User: How does this minibinder sit on its target, a thioredoxin family protein from Chloroflexota?

Target: MDTVQVVQIVGAPVACADGVKDVWRDIAGMAQTQLQRRFGSRVRVEYFDLFDPDCPSLPSEARLPVVFVNGHLFSSGGKISIPAIRKHLEIGASPSALSTP

Starting design: QSRRERERRRARRIIIADIREFIREYGPDMPQLRENLEEQLRAIKEARSERSFRELLRLRRRAVRFFMRRHGPNSPLAQRILRDIDAFV

The predicted pose of the binder on its target:
Amino acid sequence: MDTVQVVQIVGAPVACADGVKDVWRDIAGMAQTQLQRRFGSRVRVEYFDLFDPDCPSLPSEARLPVVFVNGHLFSSGGKISIPAIRKHLEIGASPSALSTP
Amino acid sequence: QSRRERERRRARRIIIADIREFIREYGPDMPQLRENLEEQLRAIKEARSERSFRELLRLRRRAVRFFMRRHGPNSPLAQRILRDIDAFV
């Protein structure tokens, strides 16, 4: 079974006196590059600006940036940990090595 | 040039007041958005150039359109903010 895992990152542009910086989109681009090197086409990374009409619904207590993996909340607030996302995806990509918590 | 500068300062004051009212009205509904809106407000108050100010207004316009999708297109406050931004840019 060829299952694609989906990482969705939700952020917003950062506003400062010098204008608008798209910091979280840049980090999502790095995540896409690194995760696709590891998993190829079995992983897709999507970035959503909070203000995009296609942005996923957020939990009411969520703080940006928000990461969903396969539709489930993975992290909220703070920085985005690409290594933590990778480890989570490795567990989901190994059906014969599945372990229950 | 002085007239243009005076008009810019007036427009900035109007937009800042609109954003404060917007945060007061809609901020409690989405805490994650409130932080972003307060960040936008500080940035607009401190904008270093005309280019930066226009970038920040365009971001603000996107945020207002987002709220209109959630609260309906008939928000008088949201419509006023869009008019105030469009009159400046």

Reply: Its second and third helices lie against a site made mostly of loops. Binder L33, L59, A63 and F66 gather around target F51, while A43 and L56 cover target A15. Salt bridges join binder E35 to target R63, R48 to target D18, and R62 to target D49 and D52. All structures and binding effects here are computed, not measured.

User: Taking that as the parent, what does Q32I/N36Q/S52A do?

Reply: The predicted effect is positive, and this design becomes the parent. Binder Q32 only skims the surface, whereas I32 nestles among target L50, L58, A62 and L64. Q36 reaches target F51 and L64, and A52 gives up a hydrogen bond to target D18. Better hydrophobic burial is a plausible cause, though no edit is isolated.

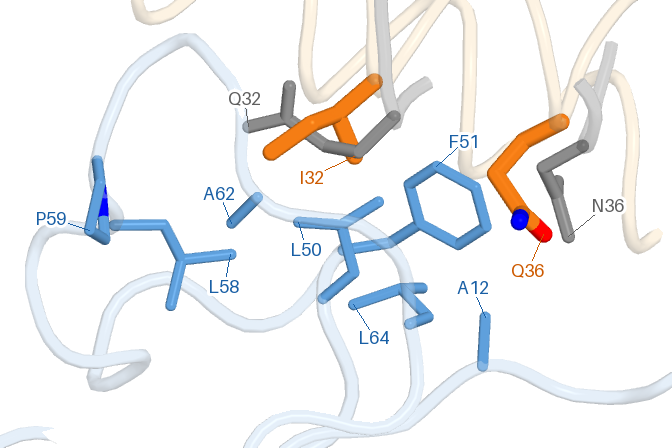
Q32I and N36Q near target L50, F51, L58 and L64, with old side chains gray, new ones orange and target residues blue. Each close-up shows one of several predicted models, with close polar atoms joined by dashes; only those that persist from model to model count as bonds in the text.

User: What about E39Q/F66Y?

Reply: It has a positive predicted effect and takes over as parent. Binder Q39 keeps glutamate's contact with target A15, adds target V14, and hydrogen bonds to the A15 backbone, perhaps because an amide can donate as well as accept. Y66 covers target L50 and F51 as phenylalanine does.

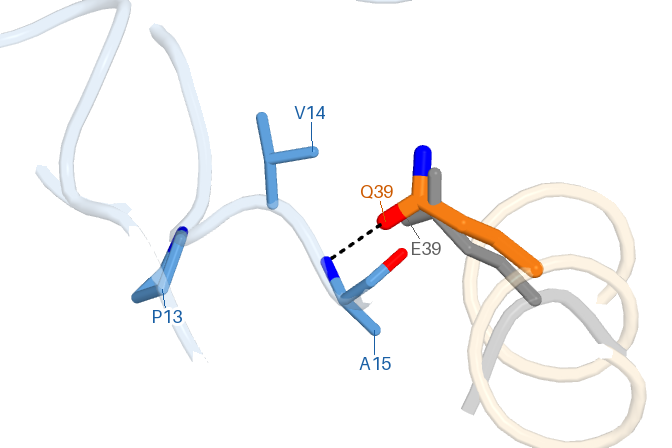
E39Q beside target P13, V14 and A15.

User: And R51E/Y66F?

Reply: The predicted effect is negative, so the parent stays. Binder R51 hydrogen bonds to the backbone of target D18, whereas E51 finds no lasting partner and may be repelled by that aspartate. Either ring at binder position 66 meets the same target residues.

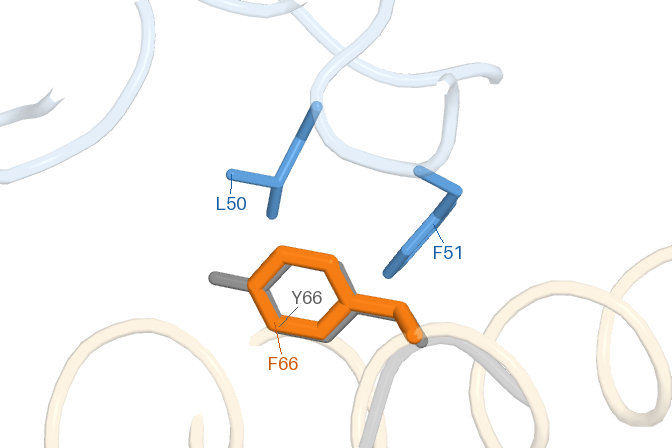
Y66F with target L50 and F51.

User: How does E55M/R62D fare?

Reply: This pair is negative in the predictions. Binder M55 touches target G19 and V20 but loses glutamate's hydrogen bond to the V20 backbone. D62 replaces arginine's salt bridges to target D49 and D52 with a like charge, probably a poor match.

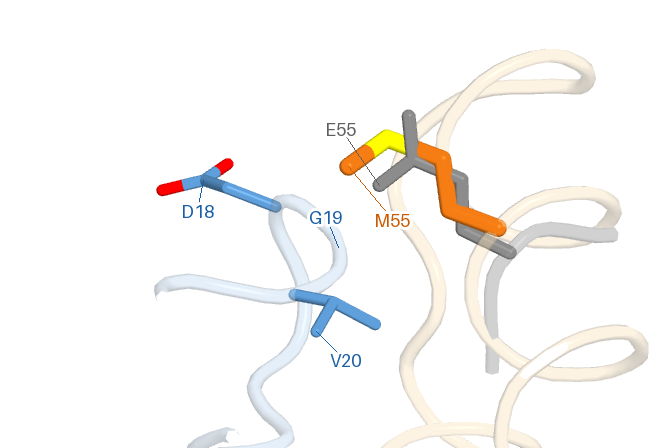
E55M near target D18, G19 and V20.

User: What happens with E55D/R62M?

Reply: Its predicted effect is negative. The shorter binder D55 misses the backbone hydrogen bond to target V20. M62 still lies against target F51 but cannot pair with the aspartates, suggesting that nonpolar contact alone is not enough there.

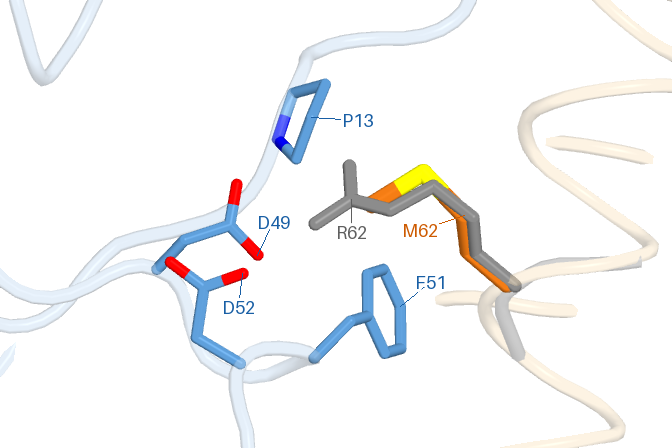
R62M beside target D49, F51 and D52.

User: What does L33N/E35N/Q36K do?

Reply: The predicted effect is strongly negative. No reliable bound arrangement emerges, so the new contacts are unknown. In the parent, binder E35 pairs with target R63, Q36 meets target F51 and L64, and L33 grazes F51. Removing the acid and placing lysine by a hydrophobic patch could both hurt.

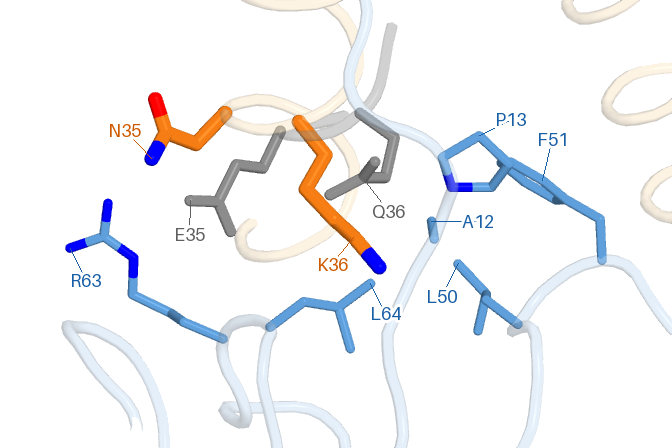
Q36K and E35N, laid onto the parent's pose, near target F51, R63 and L64.

User: And R4Q/M68L/P76A?

Reply: The prediction is essentially neutral, and the parent is kept. None of these binder positions holds a lasting target contact before or after, although binder E55 eases away from target V20.

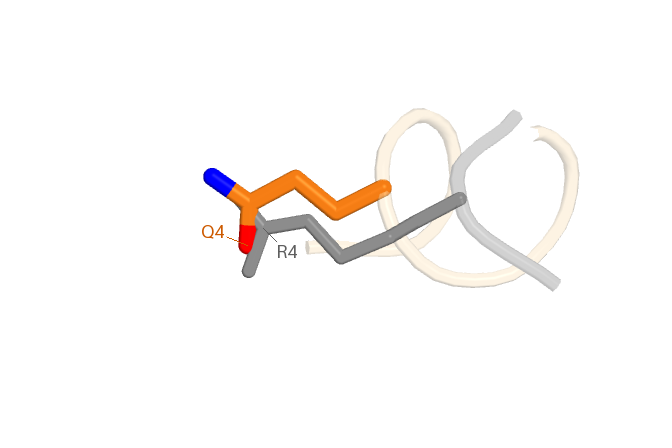
R4Q, with no target residue close enough to draw.

User: What about R62L/R69I?

Reply: Here the predicted effect is negative. Binder L62 loses the salt bridges and only brushes target F51. I69 gives up arginine's hydrogen bond to the F51 backbone and its contact with target P53. This edge seems to suit long, polar side chains.

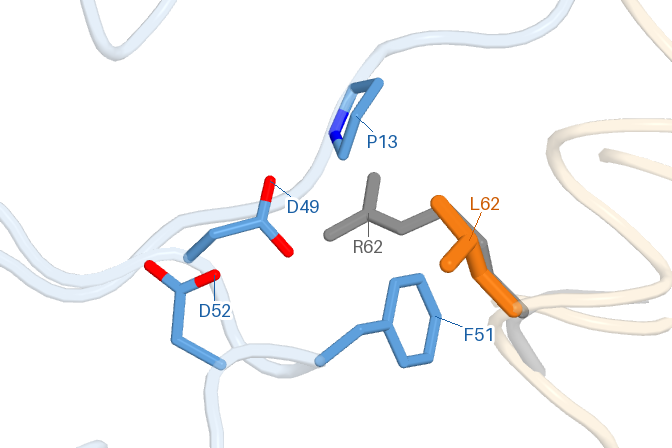
R62L near target D49, F51 and D52.

User: How does I32E/L59F/A63F compare?

Reply: It has a large negative predicted effect. Binder E32 leaves the pocket formed by target L50, L58 and A62, where burying a charge would be costly, and E35 loses target R63. F59 and F63 retain their positions' contacts, with F59 adding target A15, but their bulk may shift the helices.

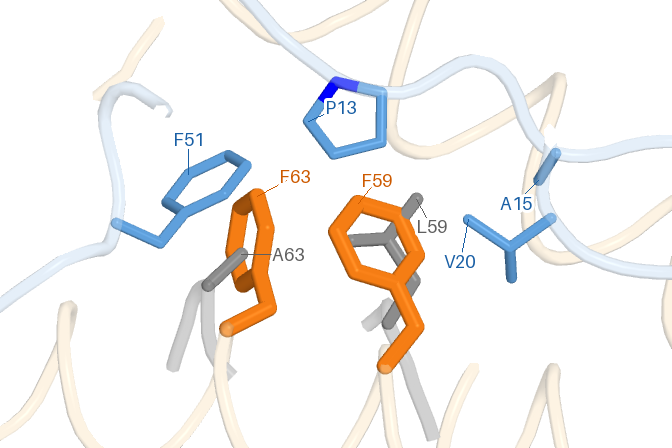
L59F and A63F with target P13, A15, V20 and F51.

User: What comes of I32W/R48S/A63K?

Reply: The predictions make this strongly negative. Binder W32 only skims target L50 and A62, perhaps being too large, and Q36 loses target F51 and L64. S48 still hydrogen bonds to target A17 but drops the salt bridge to target D18. K63 places a charge beside target F51.

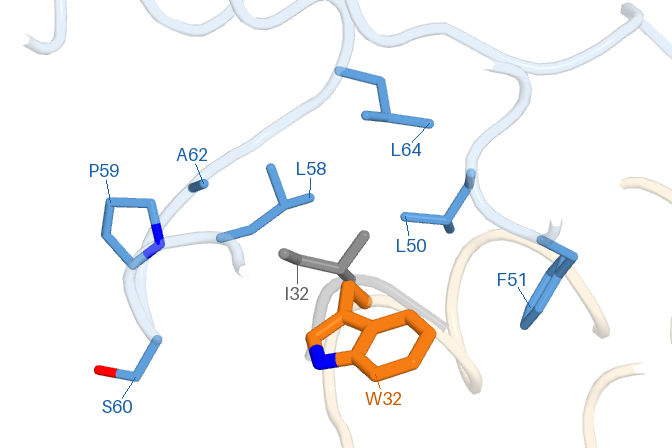
I32W near target L50, L58, A62 and L64.

User: And I16A/H71N?

Reply: The predicted effect is positive, making this design the parent. Neither binder position has a lasting target contact in either form, so the contacts do not explain the gain.

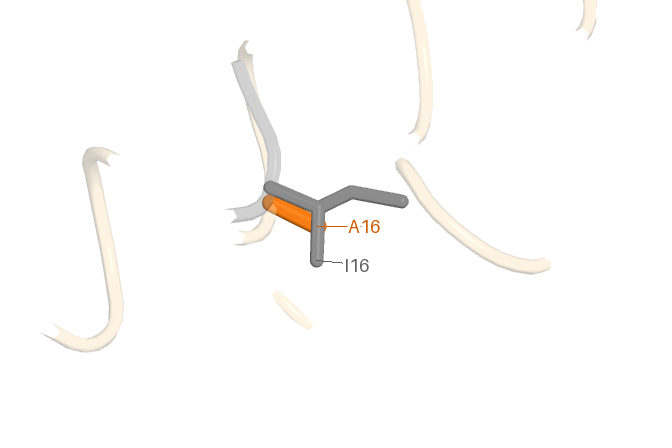
I16A, with no target residue near enough to show.

User: What does P31R/R51I/E55D do?

Reply: On balance its predicted effect is negative, and the parent stands. Binder R31 gains a salt bridge to target E61, but I51 loses the hydrogen bond to target D18. D55 keeps its bond to the target V20 backbone this time, while losing contact with target G19. The new charge pair apparently cannot offset the losses.

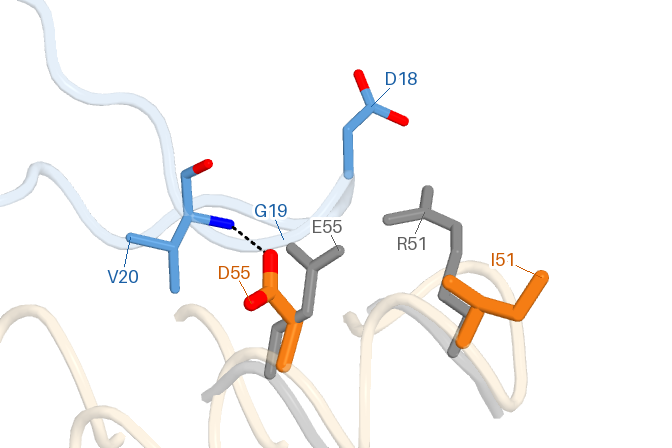
E55D and R51I beside target D18, G19 and V20.

User: What about E46D/L56S?

Reply: A negative effect is predicted. Binder position 46 hardly reaches target A17 with either acid. L56 covers target A15 and G19, whereas S56 makes only glancing contacts, and binder Q39 loosens against A15. Lost nonpolar cover is the likelier cause.

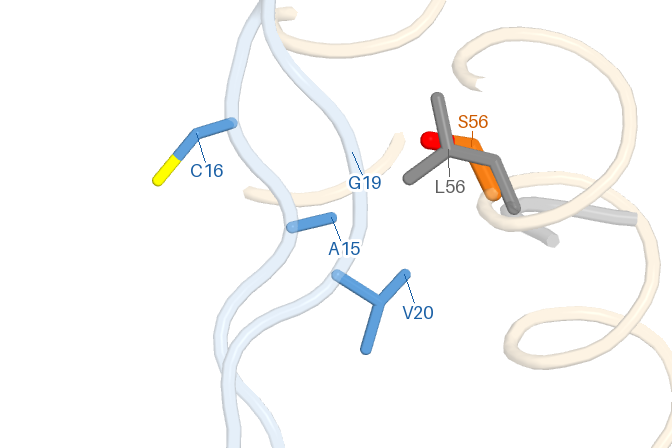
L56S near target A15, C16, G19 and V20.

User: How does I32T/E35A/L59M fare?

Reply: The effect is predicted to be strongly negative. Binder T32 hydrogen bonds to the backbone of target A62 but loses target L58, and A35 cannot pair with target R63. M59, Q36 and R62 all lose contact with target F51, which may leave that central ring poorly covered.

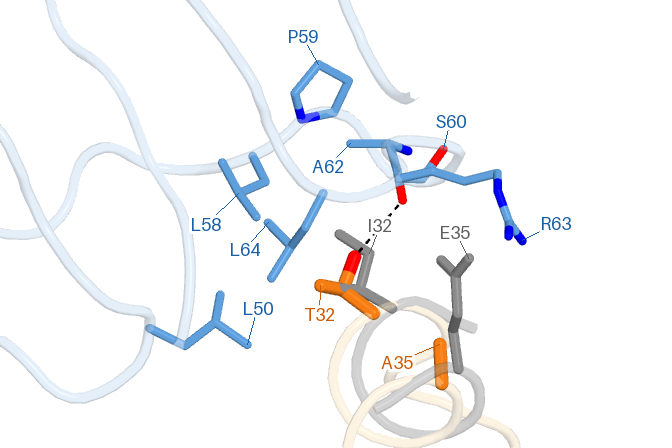
I32T and E35A with target L50, L58, A62 and R63.

User: And I32Y/Q39I?

Reply: This design shows a large negative predicted effect. Of isoleucine's partners, binder Y32 retains only target L50, and Q36 loses target F51 and L64, again suggesting that a big ring fits badly. I39 cannot make glutamine's hydrogen bond to target A15 and scarcely reaches it.

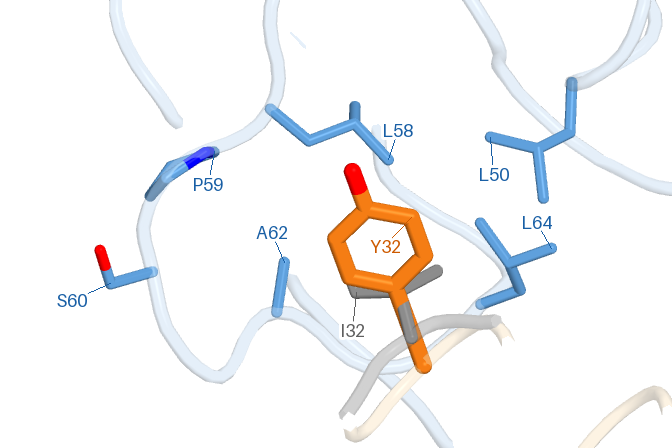
I32Y near target L50, L58 and A62.

User: What happens with R62H/R69Y?

Reply: The predicted effect comes out negative. Binder H62 touches target F51 and Y69 touches target P53, but the salt bridges and the hydrogen bond to the F51 backbone are gone. Binder Y66 also trades target L50 for D52 and P53. Rings seem unable to replace the arginines' polar interactions.

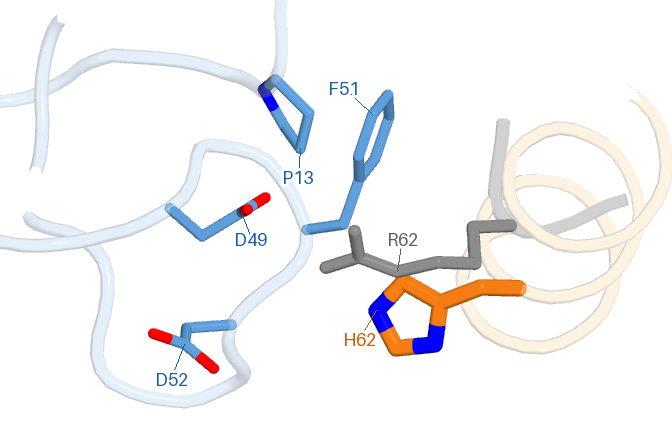
R62H beside target D49, F51 and D52.

User: What about A47T/R51Y?

Reply: The predicted effect is roughly nil, so the parent remains. Binder T47 gains a hydrogen bond to the backbone of target A17, while Y51 loses target D18 and R48 lets go of both. The gain may offset the losses, or these contacts may matter relatively little.

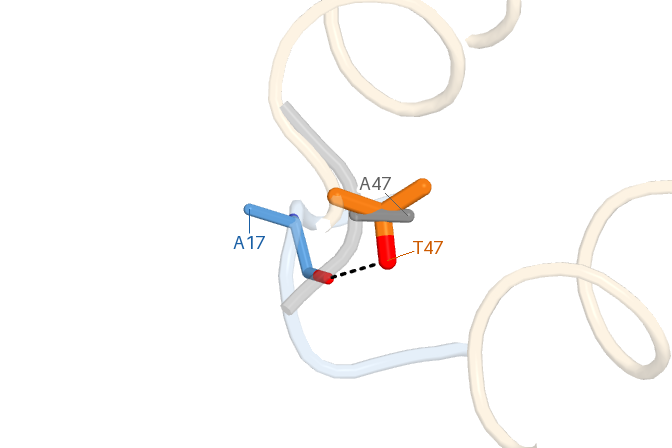
A47T next to target A17.

User: And Q36F/R48K?

Reply: Strongly negative is the predicted effect. Binder F36 keeps target F51 but swaps target L64 for A12, and I32 loses target L50 and L58, as if crowded out by the ring. K48 holds target A17 without the salt bridge to target D18.

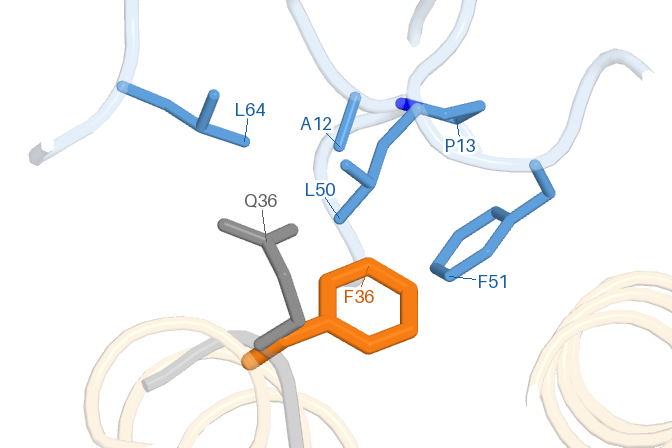
Q36F near target A12, L50, F51 and L64.

User: Which design is best overall?

Reply: The one carrying I16A/Q32I/N36Q/E39Q/S52A/F66Y/H71N. Its predicted binding is far better than the starting design's, and its interface is modelled with confidence.

Final design: QSRRERERRRARRIIAADIREFIREYGPDMPILREQLEQQLRAIKEARSERAFRELLRLRRRAVRYFMRRNGPNSPLAQRILRDIDAFV

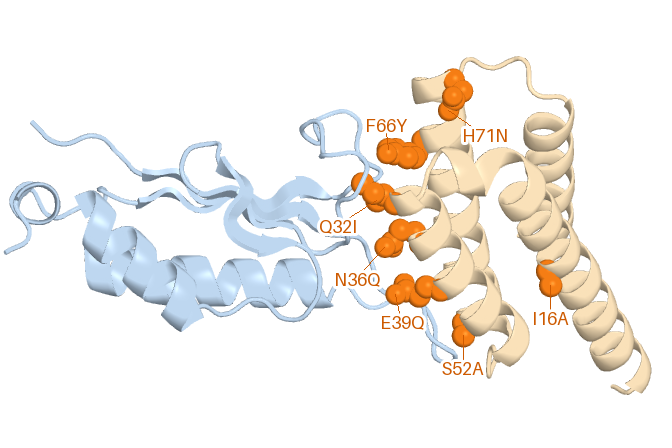
The whole final complex, with the target pale blue, the binder pale orange and side chains that differ from the start as orange spheres.

User: What does this target want from a binder?

Reply: The predictions favor a snug nonpolar center with polar edges, although every design combines edits, so individual preferences are inferences.

At the center, they favor binder I32, a branched aliphatic, against target L50, L58 and A62, with Q36, L59, a small A63 and the ring of Y66 around target F51. Along the loop containing target A15, they favor leucine's cover at binder position 56 and backbone hydrogen bonds from Q39 and E55.

At the edges, they favor binder R62 facing target D49 and D52, E35 facing target R63, and R69 reaching the target F51 backbone. Binder R48 and R51 suit target D18, though their contacts look more replaceable.

They disfavor large rings, charge or a small polar side chain at binder position 32, lysine or phenylalanine at 36, serine at 56, and giving up arginine at 62.